# Side-chain changes in a minibinder against a SnoaL-like protein

The binder covered a surface of helices, loop and strand on a SnoaL-like domain-containing protein from Sphingomonadaceae, where hydrophobic side chains lay among charged ones. All structures and binding outcomes here were computed, and none was measured.

Target sequence: MSDADFKVEIPDHLWKKQFSSETVMSAQEMIDFNLEHSRKFMEGDFDGIMAESITDDAVWEFYPNRIRITGKEALRRYHEINYGVVIEQIDPRNGEDTREYYSTTTSPNMLAHEFSCVYTRKDGSTFRGYTNAVIPFANGKMCGERIYLDKDMAEWFEEGMGEEFFNLPGVERF

Starting binder, 63 residues: GLRLMEKQFKIGDYVIFIYIVIDEDDPENVKVEIWVYKKQKSGRLKSIKRTKFVKKDGRLVEI

Predicted structure:
Amino acid sequence: MSDADFKVEIPDHLWKKQFSSETVMSAQEMIDFNLEHSRKFMEGDFDGIMAESITDDAVWEFYPNRIRITGKEALRRYHEINYGVVIEQIDPRNGEDTREYYSTTTSPNMLAHEFSCVYTRKDGSTFRGYTNAVIPFANGKMCGERIYLDKDMAEWFEEGMGEEFFNLPGVERF
Amino acid sequence: GLRLMEKQFKIGDYVIFIYIVIDEDDPENVKVEIWVYKKQKSGRLKSIKRTKFVKKDGRLVEI
Repeated sequence: MSDADFKVEIPDHLWKKQFSSETVMSAQEMIDFNLEHSRKFMEGDFDGIMAESITDDAVWEFYPNRIRITGKEALRRYHEINYGVVIEQIDPRNGEDTREYYSTTTSPNMLAHEFSCVYTRKDGSTFRGYTNAVIPFANGKMCGERIYLDKDMAEWFEEGMGEEFFNLPGVERF
Repeated sequence: GLRLMEKQFKIGDYVIFIYIVIDEDDPENVKVEIWVYKKQKSGRLKSIKRTKFVKKDGRLVEI
């Protein structure tokens, strides 16, 4: 194999959508859009999320779990279950906010956040979990999210989502 | 570049989010959002108030 034959293959859903979009969002536009998505999420507006925040063919992925979520039903269900998990975590009667925010990075049609927070497992134990969330945009909307978790966060995520979620059509391990 | 910061405050049944966006290249380009929620018996958050500010002439101005 010559050096000219060496190739890096990138799945279409990860790269081509954000680079083929005719709309190029500015950093401020992406941050504002993502904050509006977060507001809809905190208020349980799943209809608004599905109709306004994300593209019809959006893809959510979690690493190192290697879980992929596609399709309107699975993505809506993801947001609904994740809402329950998140709301329980931020219950005002449960502890203080320990979120530490490290960076926000943008490039054309891509936004990434780095942060950590203290999370509580079902057995009551706690840990500081680290996350890098990469959010690609296409046609003026979020076209997914690639979420990179440390080991404790990855376990916490699967515990929180529950077994039935991983059996839904559109939720796969890859 | 732009930098986002988030703080949460938990007081009684209230959760307050503060989002600050700063521009490291332009100290006059500052945006702040404050979201106030109240935890309901159902477990859901009810929006009480959302306020936005921009920096103008060295002062935060509500928009």

The binder faced the target with four strands. Each mutant was made from, and compared with, the best design so far, called the reference.

## 1. K10L, F17Y and W35N

Together, K10L, F17Y and W35N produced much looser predicted binding than the starting design. In the binder, Lys10 had rested on target Ile90 and Pro92, Phe17 on target Met42, and Trp35 on target Leu35, Ser38 and Arg39. The mutant had no reliable pose. Replacing a broad indole with a small amide may have been costly, but the changes were not separated.

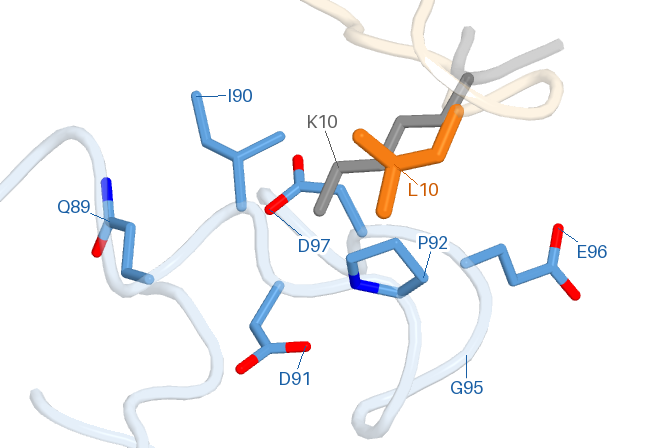
K10L near target Ile90 and Pro92, with the old side chain gray, the new one orange and target residues blue. These views use one predicted model apiece and draw its polar contacts as dashes; the text counts only contacts that most of the models share.

## 2. L2Y and E6D

The predicted outcome for L2Y with E6D, against the reference, was a loss. On the binder's first strand, Leu2 had contacted target Ala27, Gln28 and Ile31, whereas Tyr2 missed Gln28. The shorter Asp6 kept the salt bridge to target Arg99. The ring may have fitted less well than leucine, and new contacts elsewhere with target Ile31 and Leu35 did not compensate.

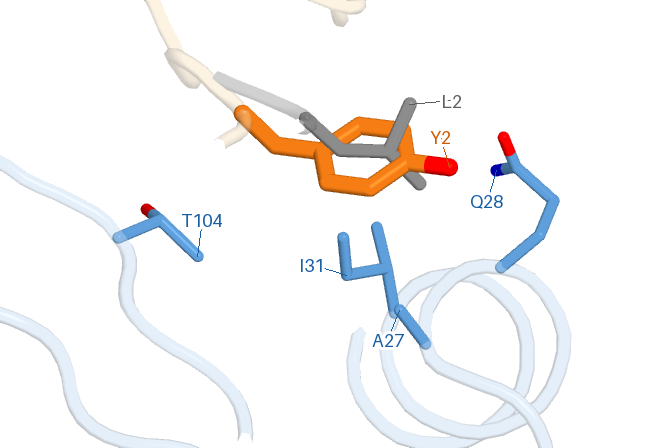
L2Y beside target Ala27, Gln28 and Ile31.

## 3. K10W and R50Y

The predicted affinity conferred by K10W and R50Y exceeded that of the reference. Binder Trp10 kept lysine's contacts with target Ile90 and Pro92, added Asp91, and hydrogen-bonded to the Ile90 backbone. On the fourth strand, Tyr50 gave up arginine's salt bridge to target Glu36 but lay against target Arg39 without repelling it. Either effect could have outweighed a lost hydrogen bond between binder Tyr37 and target Glu43. Both changes were carried forward.

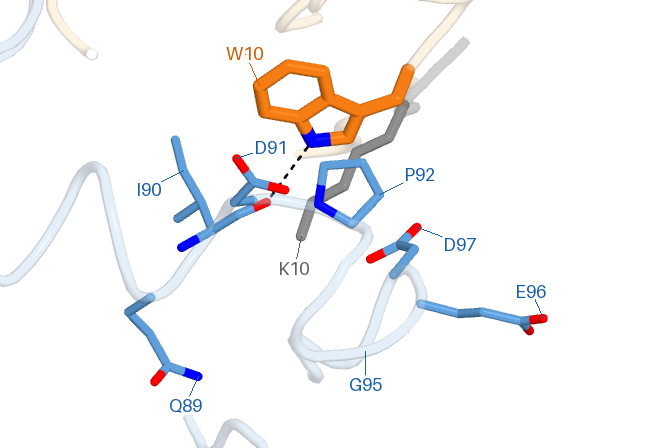
K10W beside target Ile90, Asp91 and Pro92.

## 4. Y37A and R44K

With Y37A and R44K in place, predicted binding fell sharply. The binder's third-strand Tyr37 had covered target Met42 and Glu43, while alanine held no lasting contact. Lys44 kept arginine's contact with target Tyr83 and added Glu43 and Gly44, but binder Trp35 slipped off target Leu35 and Ser38. Removing the ring plausibly unsettled the neighbouring packing.

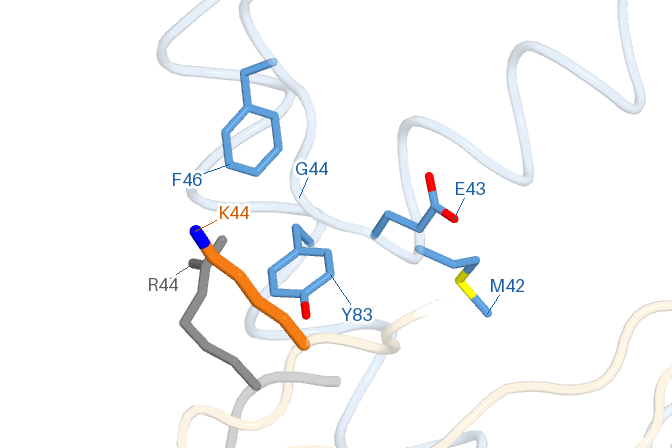
R44K near target Glu43, Gly44 and Tyr83.

## 5. E6W and Q8I

With E6W and Q8I, the binder likely ranked below the reference. Binder Trp6 lay against target Arg99 and Tyr101 but could not form glutamate's salt bridge. Where Gln8 had only grazed the target, Ile8 contacted target Asp97 and hydrogen-bonded to it through its own backbone. Added hydrophobic bulk appeared a poor trade for charge pairing on this polar patch.

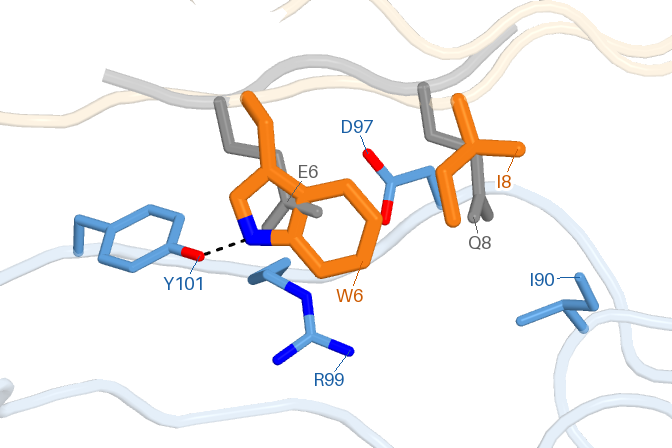
E6W and Q8I near target Asp97, Arg99 and Tyr101.

## 6. F17Y and Y19E

Compared with the reference, F17Y and Y19E produced far looser predicted binding, and the complex could not be modelled with confidence. These second-strand binder residues had rested on target Met42 and Leu35, respectively. A hydroxyl and a carboxylate were thus added beside hydrophobic side chains, where shedding their water would probably go unrewarded.

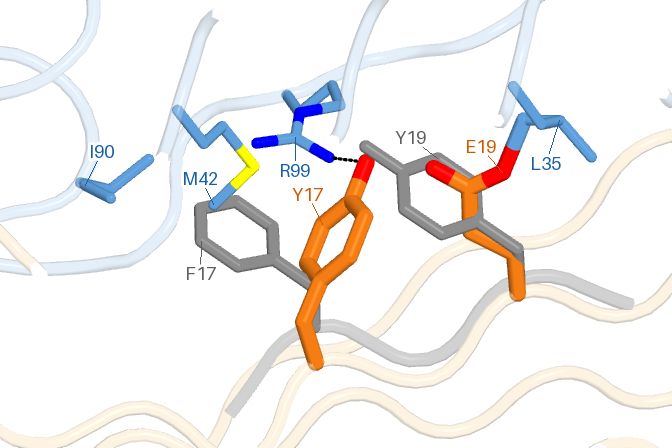
F17Y and Y19E near target Met42 and Leu35.

## 7. E6D, K39R and L45G

The computed outcome for E6D, K39R and L45G was a large loss, with no dependable pose. In the reference, Glu6 had paired with target Arg99, Lys39 had paired with target Asp91 close to Arg93, and Leu45 had lain against target Ile87. Glycine removed that hydrophobic side chain and may have loosened the fourth strand. E6D had allowed a pose in mutant 2, which cast more suspicion on the other changes.

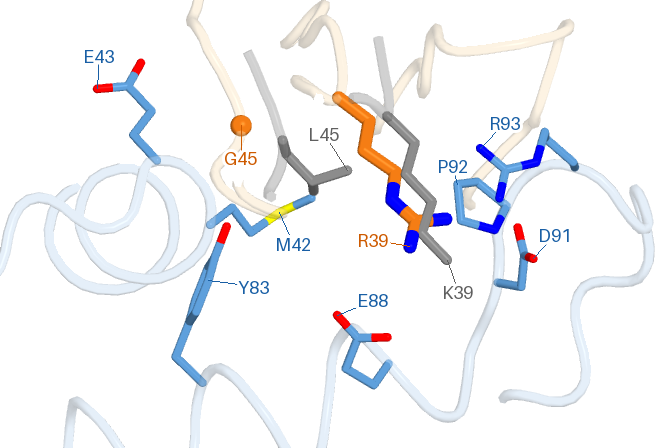
K39R and L45G near target Tyr83, Asp91, Pro92 and Arg93.

## 8. F9Y and Y19F

The predicted affinity conferred by F9Y and Y19F roughly equalled that of the reference, which was retained. Binder position 9 had no persistent target contact with either ring. Binder Phe19 met target Leu35 as tyrosine had, suggesting that the hydroxyl was dispensable.

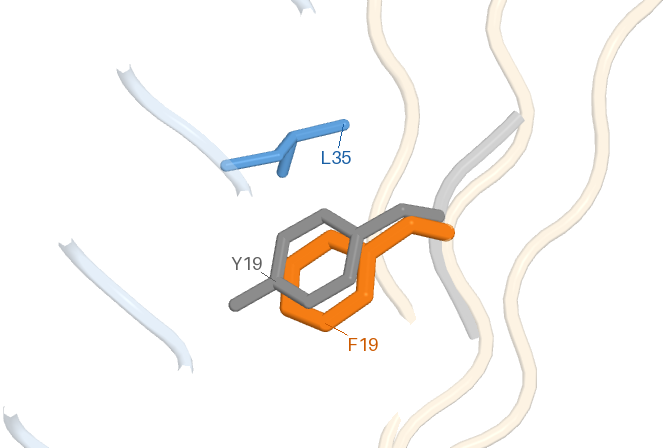
Y19F beside target Leu35.

## 9. L2A and S47T

With L2A and S47T in place, predicted binding dropped steeply. Binder Ala2 only brushed the target helix where leucine had covered Ala27, Gln28 and Ile31. On the fourth strand, Thr47 hydrogen-bonded to target Glu43, which serine had simply rested against. Alongside the tyrosine result, this suggested that position 2 suited a medium-sized aliphatic side chain.

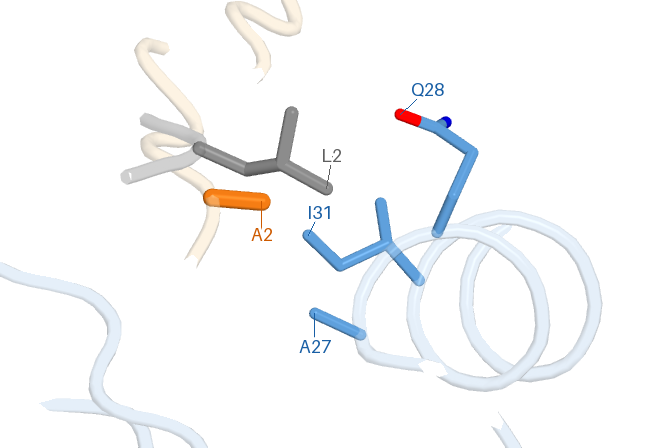
L2A beside target Ala27, Gln28 and Ile31.

## 10. W10I and N29S

With W10I and N29S, the binder was expected to rank below the reference. Binder Ile10 still touched target Ile90 but lost Asp91, Pro92 and the hydrogen bond to the target backbone. Ser29 gave up only a glancing contact with target Gln28. The likelier cause was therefore the missing indole, whose breadth and NH group isoleucine could not supply.

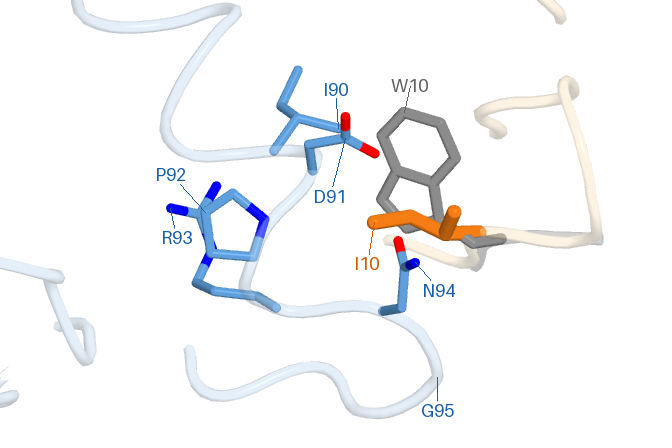
W10I beside target Ile90, Asp91 and Pro92.

## 11. M5R, Q8R and E33Q

Relative to the reference, M5R, Q8R and E33Q produced tighter predicted binding. Binder Arg8 reached target Asp97 and Arg99, forming a salt bridge with the former despite the latter's like charge. Position 5 stayed clear of the target, and position 33 still only skimmed target Leu35.

Elsewhere in the binder, Trp10 gained contact with target Asp97, Tyr37 recovered its hydrogen bond to target Glu43, and Lys39 bonded to the backbone of target Ile87. The salt bridge was a plausible but unisolated cause, and all three changes were carried forward.

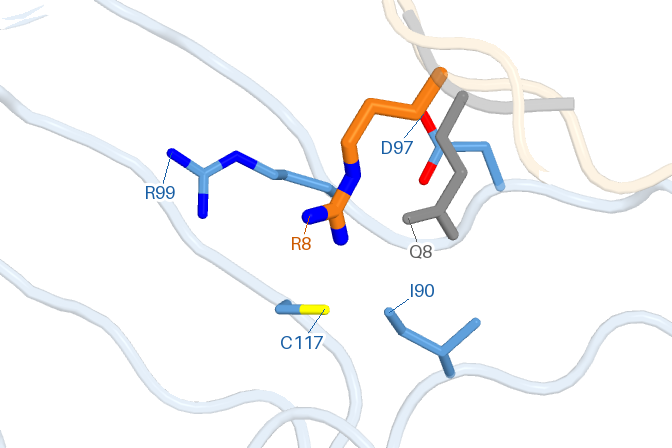
Q8R near target Asp97 and Arg99.

## 12. Q33K and Y50G

The predicted outcome for Q33K and Y50G, against the new reference, was a heavy loss, and no pose could be trusted. Glycine removed the binder ring that had lain against target Arg39, and it generally supports strands poorly. Lysine placed a positive charge where glutamine had skimmed hydrophobic target Leu35. Either could have contributed.

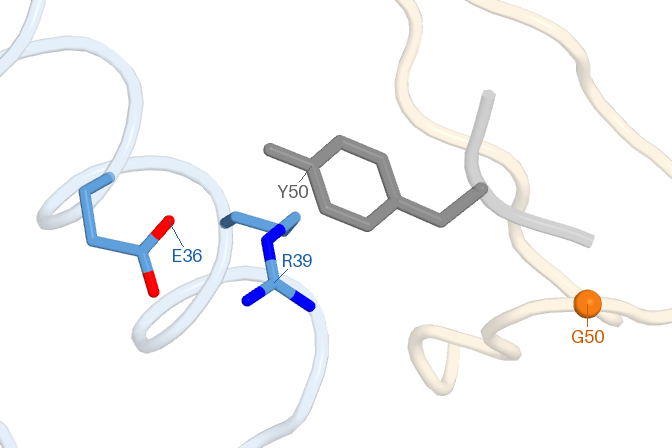
Y50G near target Glu36 and Arg39, with the mutant overlaid on the earlier design's pose.

## 13. E6L and Y19H

The computed affinity conferred by E6L and Y19H trailed far behind that of the reference, and the pose was uncertain. Binder Glu6 had contacted target Tyr101 and formed a salt bridge with Arg99, a pairing unavailable to leucine. Histidine offered target Leu35 a smaller, more polar ring than either tyrosine or phenylalanine, and was probably a poorer partner.

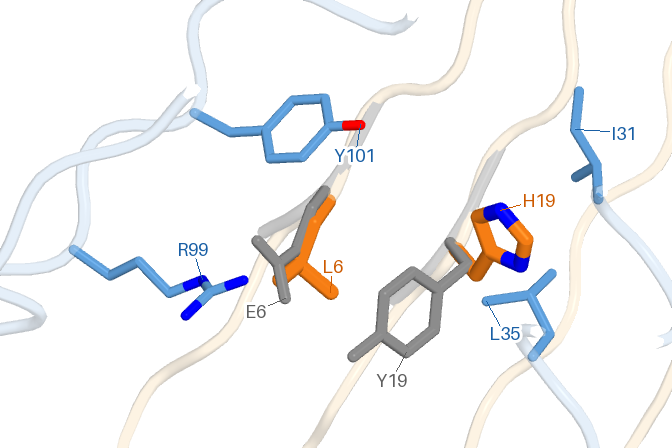
E6L and Y19H near target Leu35, Arg99 and Tyr101, with the mutant overlaid on the earlier design's pose.

## 14. L4M and R44N

With L4M and R44N in place, predicted binding fell. Binder Met4 kept leucine's contact with target Tyr101 but traded Thr104 for Leu35. The shorter Asn44 scarcely reached target Tyr83, on which arginine had rested, and binder Tyr37 lost its hydrogen bond to target Glu43. These modest shifts did not single out either change.

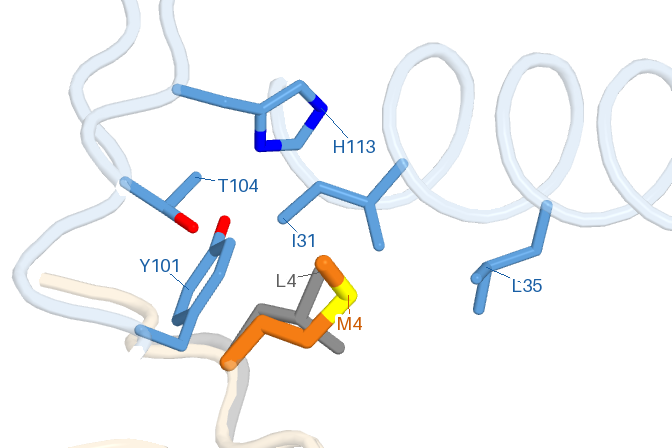
L4M near target Leu35, Tyr101 and Thr104.

## 15. K7R, Q33R and R44L

With K7R, Q33R and R44L, the binder likely ranked far below the reference, and modelling found no convincing pose. Binder Lys7 had made no stable contact, Gln33 had grazed target Leu35, and Arg44 had leaned on target Tyr83. A positive charge at position 33 had accompanied a large loss before, and so had a replacement of Arg44, leaving the cause open.

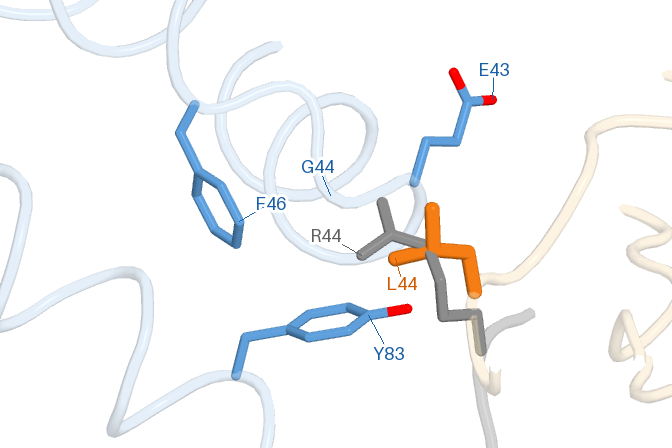
R44L near target Glu43, Gly44 and Tyr83.

## 16. I11V and Y19E

Compared with the reference, I11V and Y19E produced much weaker predicted binding, with no reliable placement on the target. I11V was a conservative change at a binder position without lasting target contact. Suspicion therefore fell on Glu19, which again replaced the aromatic cover over target Leu35 with a charge, this time without F17Y.

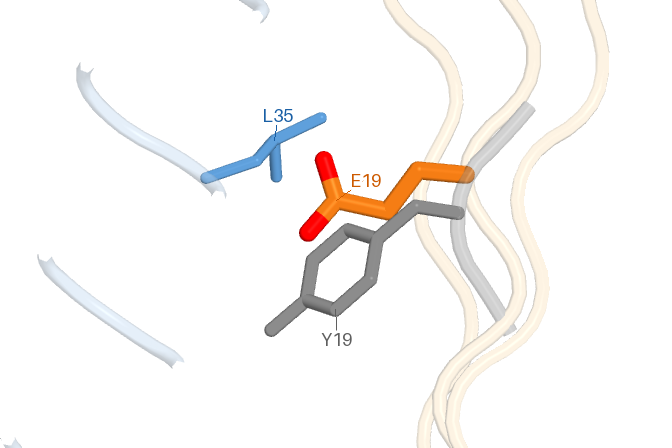
Y19E beside target Leu35.

## 17. K39V and T51V

The predicted outcome for K39V and T51V, against the reference, was a gain. On the binder's third strand, Val39 rested on target Pro92 in place of lysine's hydrogen bonds to the backbone of target Ile87 and Ile90. Position 51 remained off the interface.

Binder Val15 also gained contact with target Pro92, Leu45 reached target Ile90, and the backbone of binder Lys41 hydrogen-bonded to target Arg93. A compact hydrophobic residue may have let the sheet settle closer, although valine's preference for strands could have helped at either position. Both changes were carried forward.

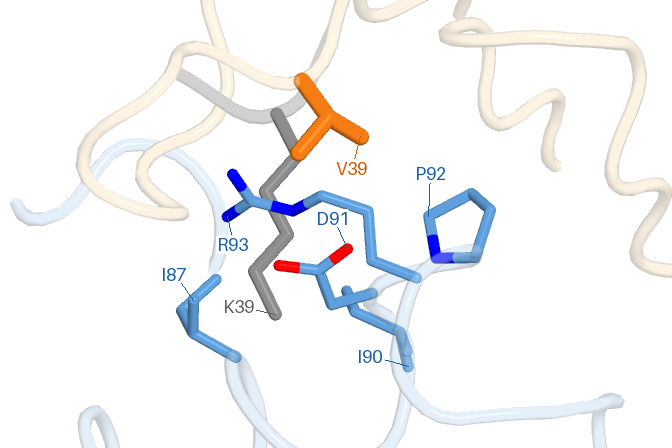
K39V near target Ile87, Ile90 and Pro92.

## 18. W10K, V39K and Y50L

The predicted affinity conferred by W10K, V39K and Y50L fell far short of the reference. Binder Trp10 had spanned target Ile90, Pro92, Glu96 and Asp97 and bonded to the Gly95 backbone, whereas lysine touched only Pro92. Lys39 still met target Pro92, but binder Val15 lost it. Leu50 stayed on target Arg39 without tyrosine's hydrogen bond to target Glu36. A new salt bridge from binder Lys52 to that glutamate evidently could not offset the thinner interface.

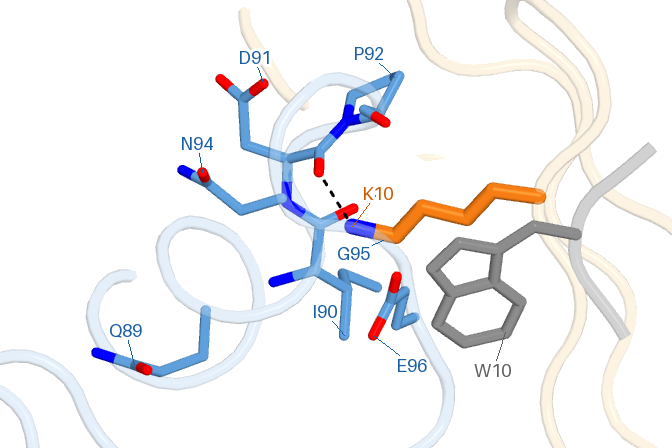
W10K near target Ile90, Pro92, Gly95 and Glu96.

## 19. K41Y and G43Y

With K41Y and G43Y in place, predicted binding declined. In a binder loop, Tyr41 lost the backbone hydrogen bond to target Arg93. Tyr43 lay against target Ile87, which glycine had hardly touched, but binder Tyr50 lost its bond to target Glu36. The rings may have shifted the binder, and new polar contacts with target Asp32 and Tyr83 did not restore its standing.

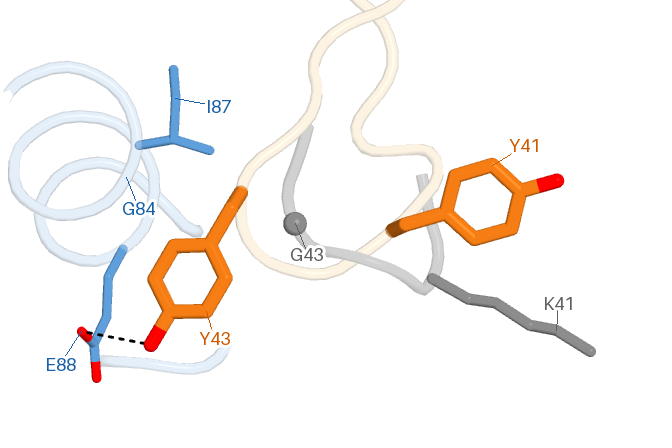
G43Y and K41Y near target Gly84, Ile87 and Glu88, with the old binder overlaid on the new pose.

## The best design

Mutant 17 was the best overall, carrying M5R, Q8R, K10W, E33Q, K39V, R50Y and T51V. Its predicted binding was far stronger than that of the starting design, and its interface was modelled with confidence.

Final binder: GLRLREKRFWIGDYVIFIYIVIDEDDPENVKVQIWVYKVQKSGRLKSIKYVKFVKKDGRLVEI

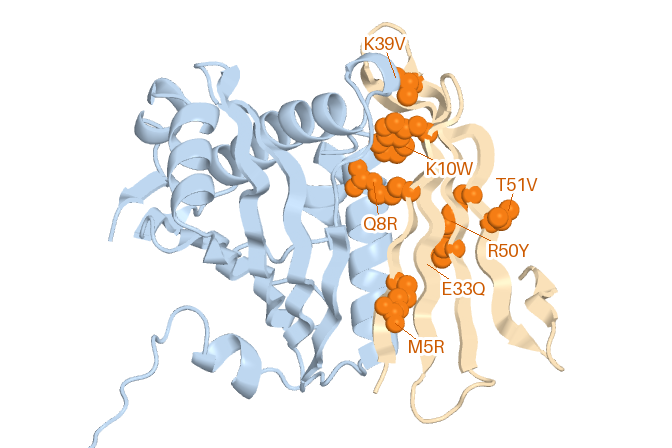
The whole final complex, with the target pale blue, the binder pale orange and side chains that differ from the start as orange spheres.

## What the predictions favored

Because changes came in groups, these preferences were inferences. Along the target helix from Ala27 to Glu43, the predictions favored hydrophobic cover: binder Leu2 on target Ile31, tyrosine or phenylalanine at binder position 19 on target Leu35, and binder Phe17, Trp35 and Tyr37 across target Leu35 to Glu43. Binder Tyr50 suited target Arg39 while hydrogen-bonding to Glu36.

Around target Ile87, Ile90 and Pro92, they favored a broad tryptophan at binder position 10, supported by aliphatic Val15, Val39 and Leu45. The adjoining polar patch suited complementary charges, with binder Glu6 opposite target Arg99 and binder Arg8 opposite target Asp97, while binder Leu4 covered target Tyr101.

Changes to avoid, by these predictions, were shrinking the large contact residues, placing polar or positive side chains at binder positions 19 and 33, respectively, and removing the acid at position 6. Replacing binder Arg44 or crowding positions 41 and 43 with rings also accompanied losses.